A leucine on an edge strand, within reach of both a strand and a helix of the binder, was the landmark of this site on the THUMP domain of the probable tRNA sulfurtransferase from Oceanobacillus iheyensis.

Target sequence: EPIIEKLKNVFGIHSLSIAIRVENTEEQIKEGALYALKREANAKTFKVTVKRISKDFPIPSQQMNQILGGHLLANTNDITVNVHEPDVEVRVEIRKEATYITSGT

Starting minibinder, 88 residues: MLDIFVKMKNDKGEEVWEYVPIPKRLQELMSERMLRGVLADLQEPVKRLFDANSPGLNAKKYRRLVKRIRRLINRKLDRVLAEAEAAQ

Backbone model:
């Protein structure tokens, strides 16, 4: 038995953290992402990752990523984008019932 | 609105994200920093619940385990809410 492959597929709890839940509108997602970034004290760089689980949401993930990146840059001071080693990753998951936004490393 | 985010892997090794709503009243009574303290208290009990039920897990048992984890989290939140309201 390839035990290494089984370890890669083992059930597990990775983490518990706090997510921000907003309605599935561009405006609320933008404000939620901004809140998530601003709550990360001392962050100097960020990256936005968007996962669109619900196809009912009309904006594709890549376009939404660009919209959110622009909004965050326009509404923060001295914070820039770093896609490789950001201080903060703002993760946005758009589901049928709501959008969930997390922040962290 | 804030939720507790639980990141785990299912029986196929796929990353699964579960969200448990934090009562609005509790969010009014506690800062996000205080809520992070509540999450810290939950890490080990949730891990123990998962570990106790992981042998023989399949997709059906996984879904049932997720419901048990949600209940454990909600019970903690209810207790913390009761304590926070009593302290007012």
């Amino acid at each position: 038995e390839p035990i290494i492959e089984k370890l890669k597929n083992v059930f597990g709890i990775h983490s518990l953290s706090i997510a921000i839940r907003v309605e599935n509108t561009e405006e609320q997602i933008k404000e939620g992402a901004l809140y998530a970034l601003k709550r990360e004290a001392n962050a100097k760089t960020f990256k936005v990752t968007v996962k669109r689980i619900s196809k009912d949401f009309p904006i594709p993930s890549q376009q939404m990523n660009q919209i959110l990146g622009g909004h965050l840059l326009a509404n923060t001071n001295d914070i820039t984008v770093n896609v490789h080693e950001p201080d903060v990753e703002v993760r946005v998951e758009i589901r049928k019932e709501a959008t969930y936004i997390t922040s962290g490393t | 609105m804030l939720d507790i985010f639980v990141k785990m892997k299912n029986d196929k090794g796929e990353e699964v994200w579960e969200y448990v709503p934090i009562p609005k009243r509790l969010q009014e009574l506690m800062s996000e920093r205080m809520l992070r303290g509540v999450l810290a208290d939950l890490q080990e009990p949730v891990k123990r619940l998962f570990d106790a039920n992981s042998p023989g897990l399949n997709a059906k048992k996984y879904r049932r385990l997720v419901k048990r984890i949600r209940r454990l989290i909600n019970r903690k939140l209810d207790r913390v809410l009761a304590e926070a309201e009593a302290a007012q």

That leucine was the target's L16. The binder's first strand paired with the target strand running from S15 to R21, its second strand reached target E93, R95 and Y100, and its second helix lay against target L16 and I18. Every structure and binding outcome here was predicted, and nothing was measured. Each candidate was made from the best design so far, called the parent.

## Candidate 1: K47R

K47, in the binder's second helix, had no steady target contact. K47R was predicted to destabilize the complex, though with some doubt. The arginine only grazed target N9, while binder K9 and E32 lost hydrogen bonds to target G12 and Y35. Nothing local explained those changes, and the parent stayed.

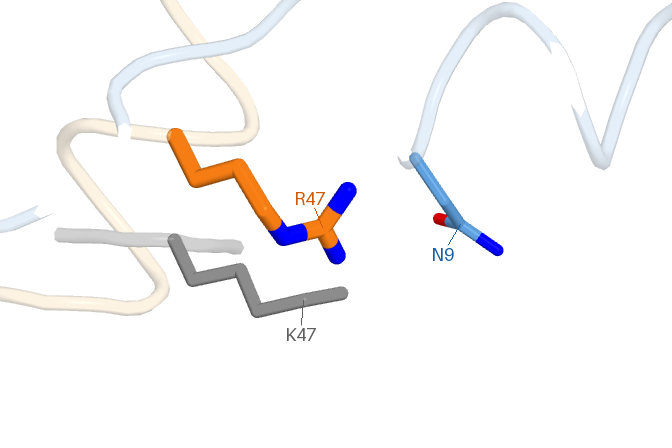
K47R is shown near target N9, with the old side chain gray, the new one orange and the target blue. These views use one predicted model apiece and draw its polar contacts as dashes; the description keeps to bonds found in a majority of the models.

## Candidate 2: E32Y

On the same helix, E32 formed a salt bridge with target R39 and a hydrogen bond with target Y35. Predicted affinity was compromised by E32Y, and it was dropped. The tyrosine touched target I18 and hydrogen-bonded to R39, but a neutral ring was probably a poor substitute for the charge pair and the bond to Y35.

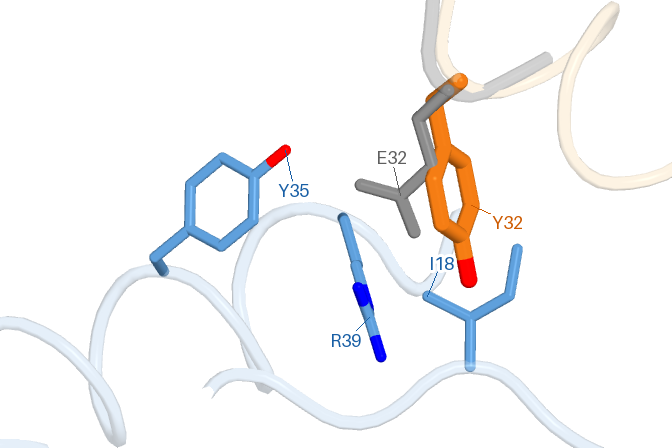
E32Y is shown with target I18, Y35 and R39.

## Candidate 3: M1P and D11K

Binder M1 began the first strand with a backbone hydrogen bond to target R21, and loop residue D11 rested against target F11. M1P with D11K yielded a binder modelled to grip far less firmly than the parent. Proline kept the R21 bond, but K11 found no steady partner and the pose shifted. Either the stiffer terminus or the charge reversal could have been responsible.

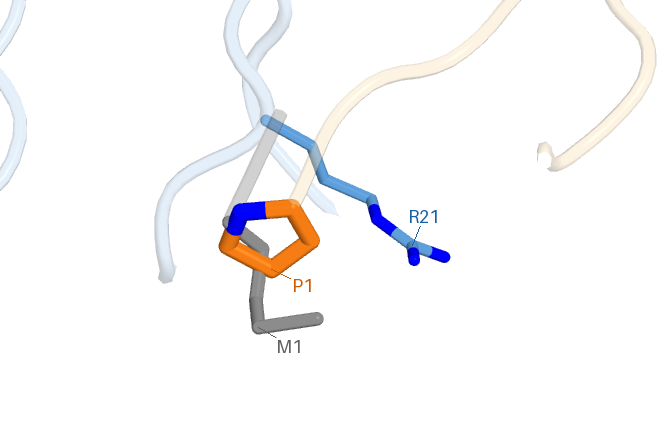
M1P is shown beside target R21.

## Candidate 4: V6T and D11H

V6, in the first strand, touched target L16, and D11 touched target F11. Predicted engagement persisted about unchanged with V6T and D11H, so the parent stayed. Threonine, shaped much like valine, kept the L16 contact and added a hydrogen bond to the backbone of target H14. Binder H11 let go of F11, a contact that may have been dispensable or compensated for.

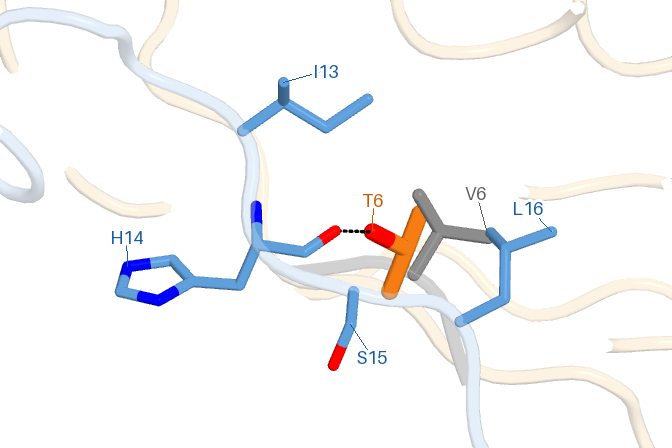
V6T is shown with target I13, H14, S15 and L16.

## Candidate 5: M8S and N58Y

M8, in the first strand, lay against target I13, while loop residue N58 had no steady target contact. With M8S and N58Y in place, the design was expected to bind better, and it became the parent. Serine touched target H14, and binder S54 now met target F11. Y58 made no lasting contact, so any effect it had was probably indirect. This pair alone could not show which mutation helped.

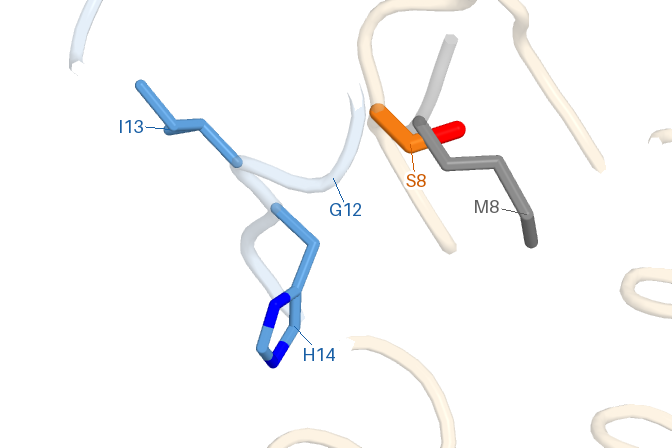
M8S is shown with target G12, I13 and H14.

## Candidate 6: L39V

In the new parent, L39 on the second helix touched target L16 and S17. L39V slightly stabilized the modelled complex and was carried forward. Valine contacted target L16 and I18, two hydrophobic side chains on the same face of the strand. The shorter, branched residue may have nestled against them more comfortably.

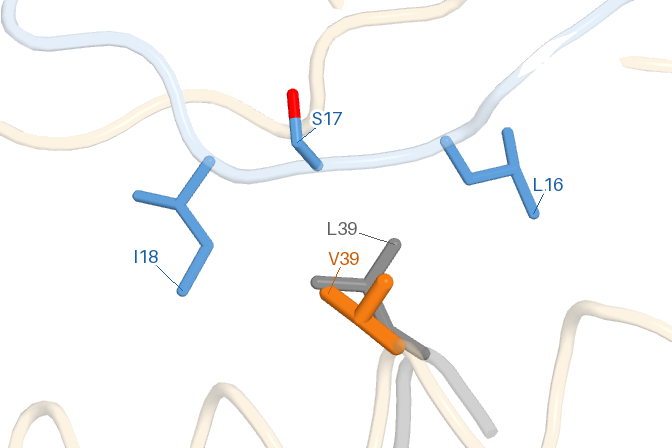
L39V is shown with target L16, S17 and I18.

## Candidate 7: S8M

S8M restored methionine where the binder's serine touched target H14. Predicted affinity was essentially unaltered, and the parent stayed. Methionine only brushed target I13 and H14. The indifference suggested that N58Y had mattered more than M8S in candidate 5, although the background now also included V39.

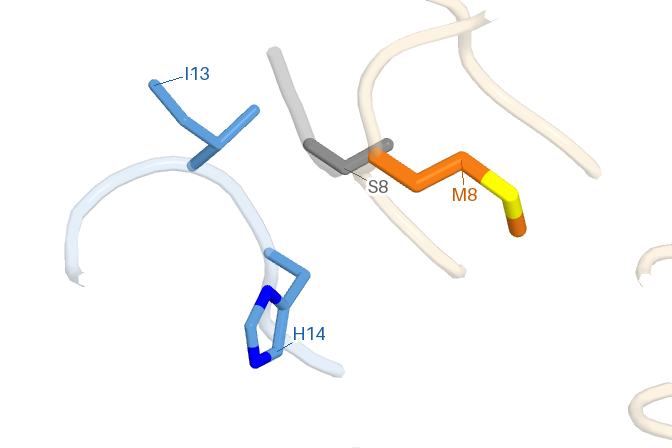
S8M is shown with target I13 and H14.

## Candidate 8: F5A and S8M

F5, midway along the first strand, paired its backbone with target S17 and set its ring against target T102, while S8 touched target H14. F5A with S8M yielded a binder predicted to grip more firmly, and both were carried forward.

Alanine kept the backbone bond and gave up T102, and M8 again made only glancing contact. Since S8M alone had been neutral, F5A likely supplied the gain. Removing the ring may have let the binder settle more snugly, as its I4 and L42 now met target L16, though the I4 contact had also appeared with S8M alone.

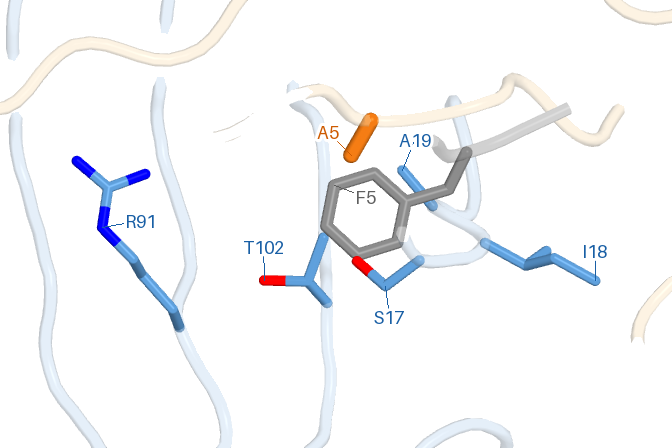
F5A is shown with target S17, I18, A19, R91 and T102.

## Candidate 9: W17E

W17, in the second strand, leaned on target R91 and hydrogen-bonded through its backbone to target R95. Predicted engagement waned slightly with W17E, which was not kept. Glutamate preserved the backbone bond and formed a salt bridge with R91. That charge pair perhaps did not quite repay the cost of shedding water and losing the broad indole surface.

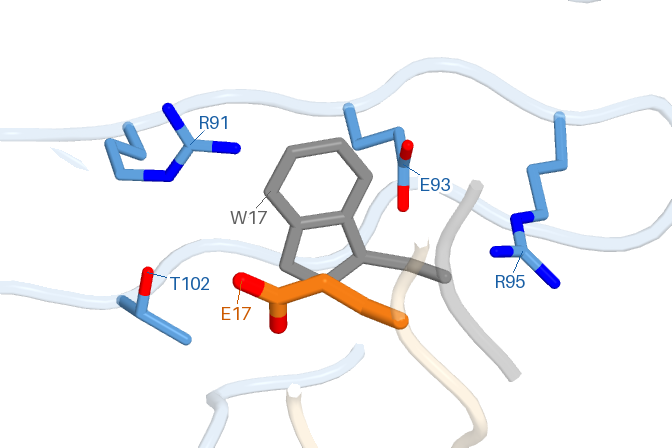
W17E is shown with target R91, E93, R95 and T102.

## Candidate 10: D3F and Y19L

First-strand D3 paired with the backbone of target A19, formed a salt bridge with target R21 and touched target Y100. Second-strand Y19 covered target A19, E93, R95 and Y100, hydrogen-bonding to E93. With D3F and Y19L, the design was expected to bind far worse than the parent.

F3 kept the same neighbours but could not form the salt bridge, and L19 reached only R95 and Y100. Losing these polar interactions was a plausible cause, though the two mutations' shares could not be separated.

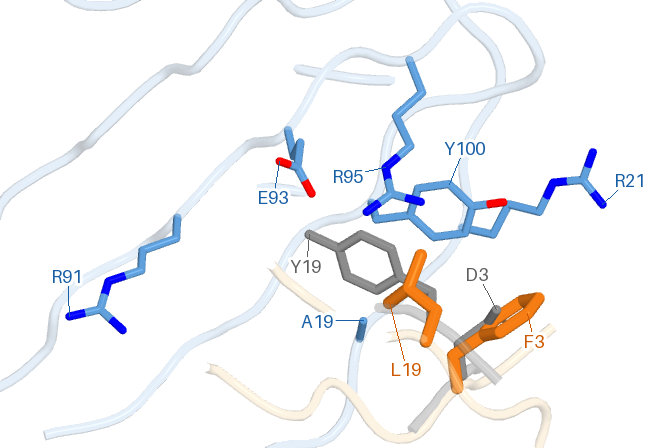
D3F and Y19L are shown with target A19, R21, E93, R95 and Y100.

## Candidate 11: A5D and W17Q

Binder A5 held target S17 through its backbone, and W17 contacted target R91 and R95. A5D with W17Q destabilized the computed complex, and neither was kept. Aspartate added a hydrogen bond to S17 and reached target T102, while glutamine kept the R95 bond but lost R91. Partly burying a charge, removing the indole, or both may have outweighed the new bond.

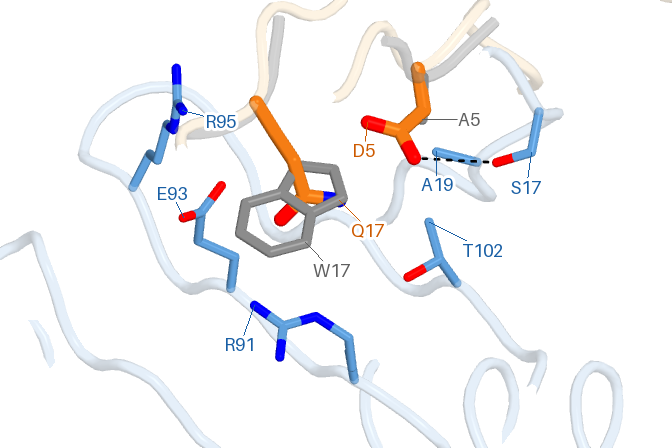
A5D and W17Q are shown with target S17, R91, R95 and T102.

## Candidate 12: I4L and K47N

First-strand I4 touched target L16, and helical K47 still lacked a steady partner. Predicted affinity was about the same with I4L and K47N, so the parent stayed. Leucine maintained the L16 contact, and asparagine merely skimmed target I13. One aliphatic side chain apparently stood in for another at position 4.

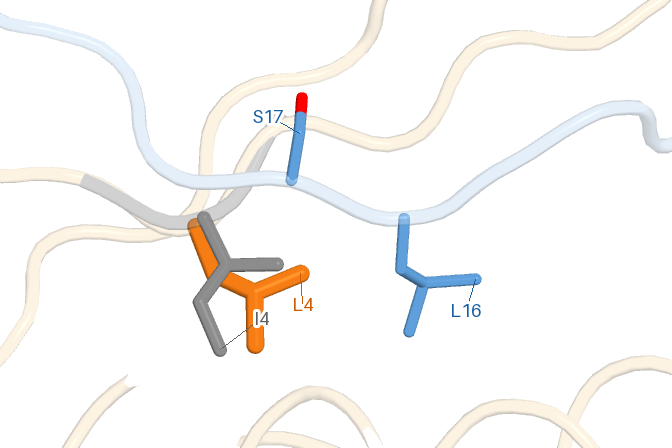
I4L is shown with target L16 and S17.

## Candidate 13: I4Q and L35I

I4 sat against target L16, while L35 on the second helix grazed target I18. I4Q with L35I yielded a binder modelled to grip far less firmly than the parent. I35 made fuller contact with I18, but Q4 left L16 and the strand slipped register: binder D3 now paired with target R21, and binder A5 with target A19. A polar residue on the hydrophobic face was a plausible trigger, but neither mutation was tested alone.

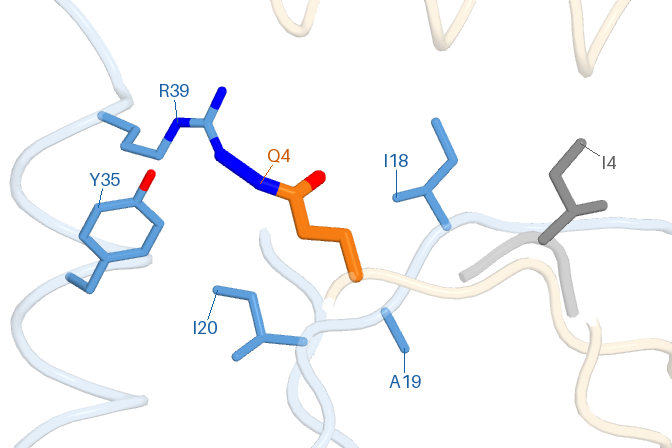
I4Q is shown with target I18, A19, I20, Y35 and R39, the old binder overlaid on the new pose.

## Candidate 14: M1H and A5I

Binder M1 and A5 made backbone hydrogen bonds to target R21 and S17, respectively. Predicted engagement fell sharply with M1H and A5I. Both bonds survived and isoleucine reached target A19 and T102, but binder D3 lost its salt bridge to R21 and binder I4 lost target L16. Extra bulk at position 5 may have unsettled the strand, consistent with F5A, although M1H could also have contributed.

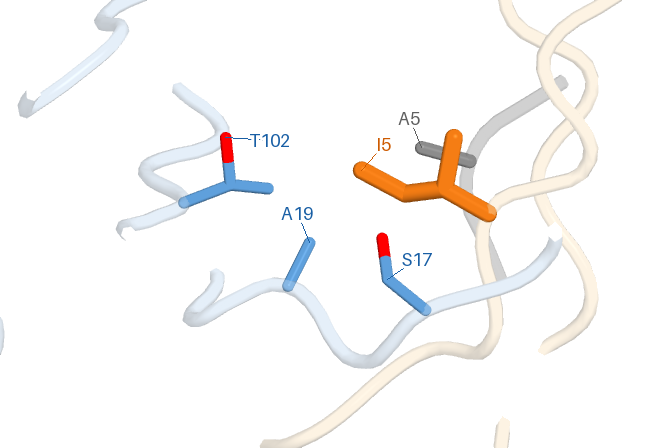
A5I is shown with target S17, A19 and T102.

## The resulting design and the site's preferences

Candidate 8 was the best overall. It differed from the start by F5A, L39V and N58Y, and was predicted to bind far better, with a confidently modelled interface.

Final sequence: MLDIAVKMKNDKGEEVWEYVPIPKRLQELMSERMLRGVVADLQEPVKRLFDANSPGLYAKKYRRLVKRIRRLINRKLDRVLAEAEAAQ

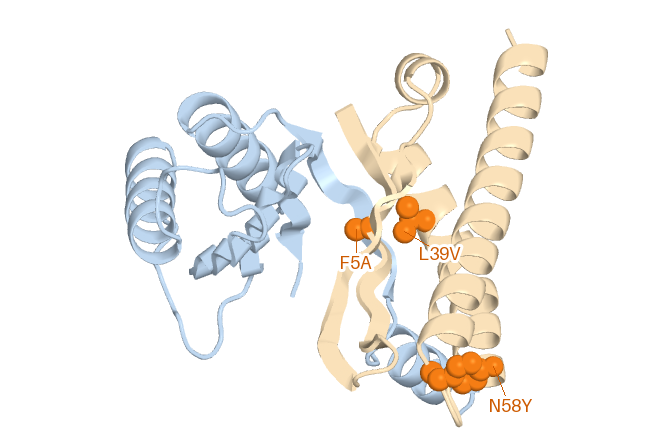
The final complex is shown with the target pale blue, the binder pale orange and the side chains changed from the start as orange spheres.

The predictions favored a binder strand paired in register, with positions 1, 3, 5 and 7 bonded to the backbone of target R21, A19, S17 and S15. Position 5 did best with a small alanine. Aliphatic residues at binder positions 2, 4, 6, 39, 42 and 46 covered target L16, I18 and I20, with valine slightly preferred to leucine at 39. Y58 possibly helped indirectly.

Around that core, the models favored acids at binder positions 3 and 32 facing target R21 and R39, tryptophan at 17 against target R91, and tyrosine at 19 bonded to target E93. They argued against trading those acids for aromatic rings, putting bulk or charge at 5, making position 4 polar, or shrinking Y19, although most of those warnings came from paired mutations.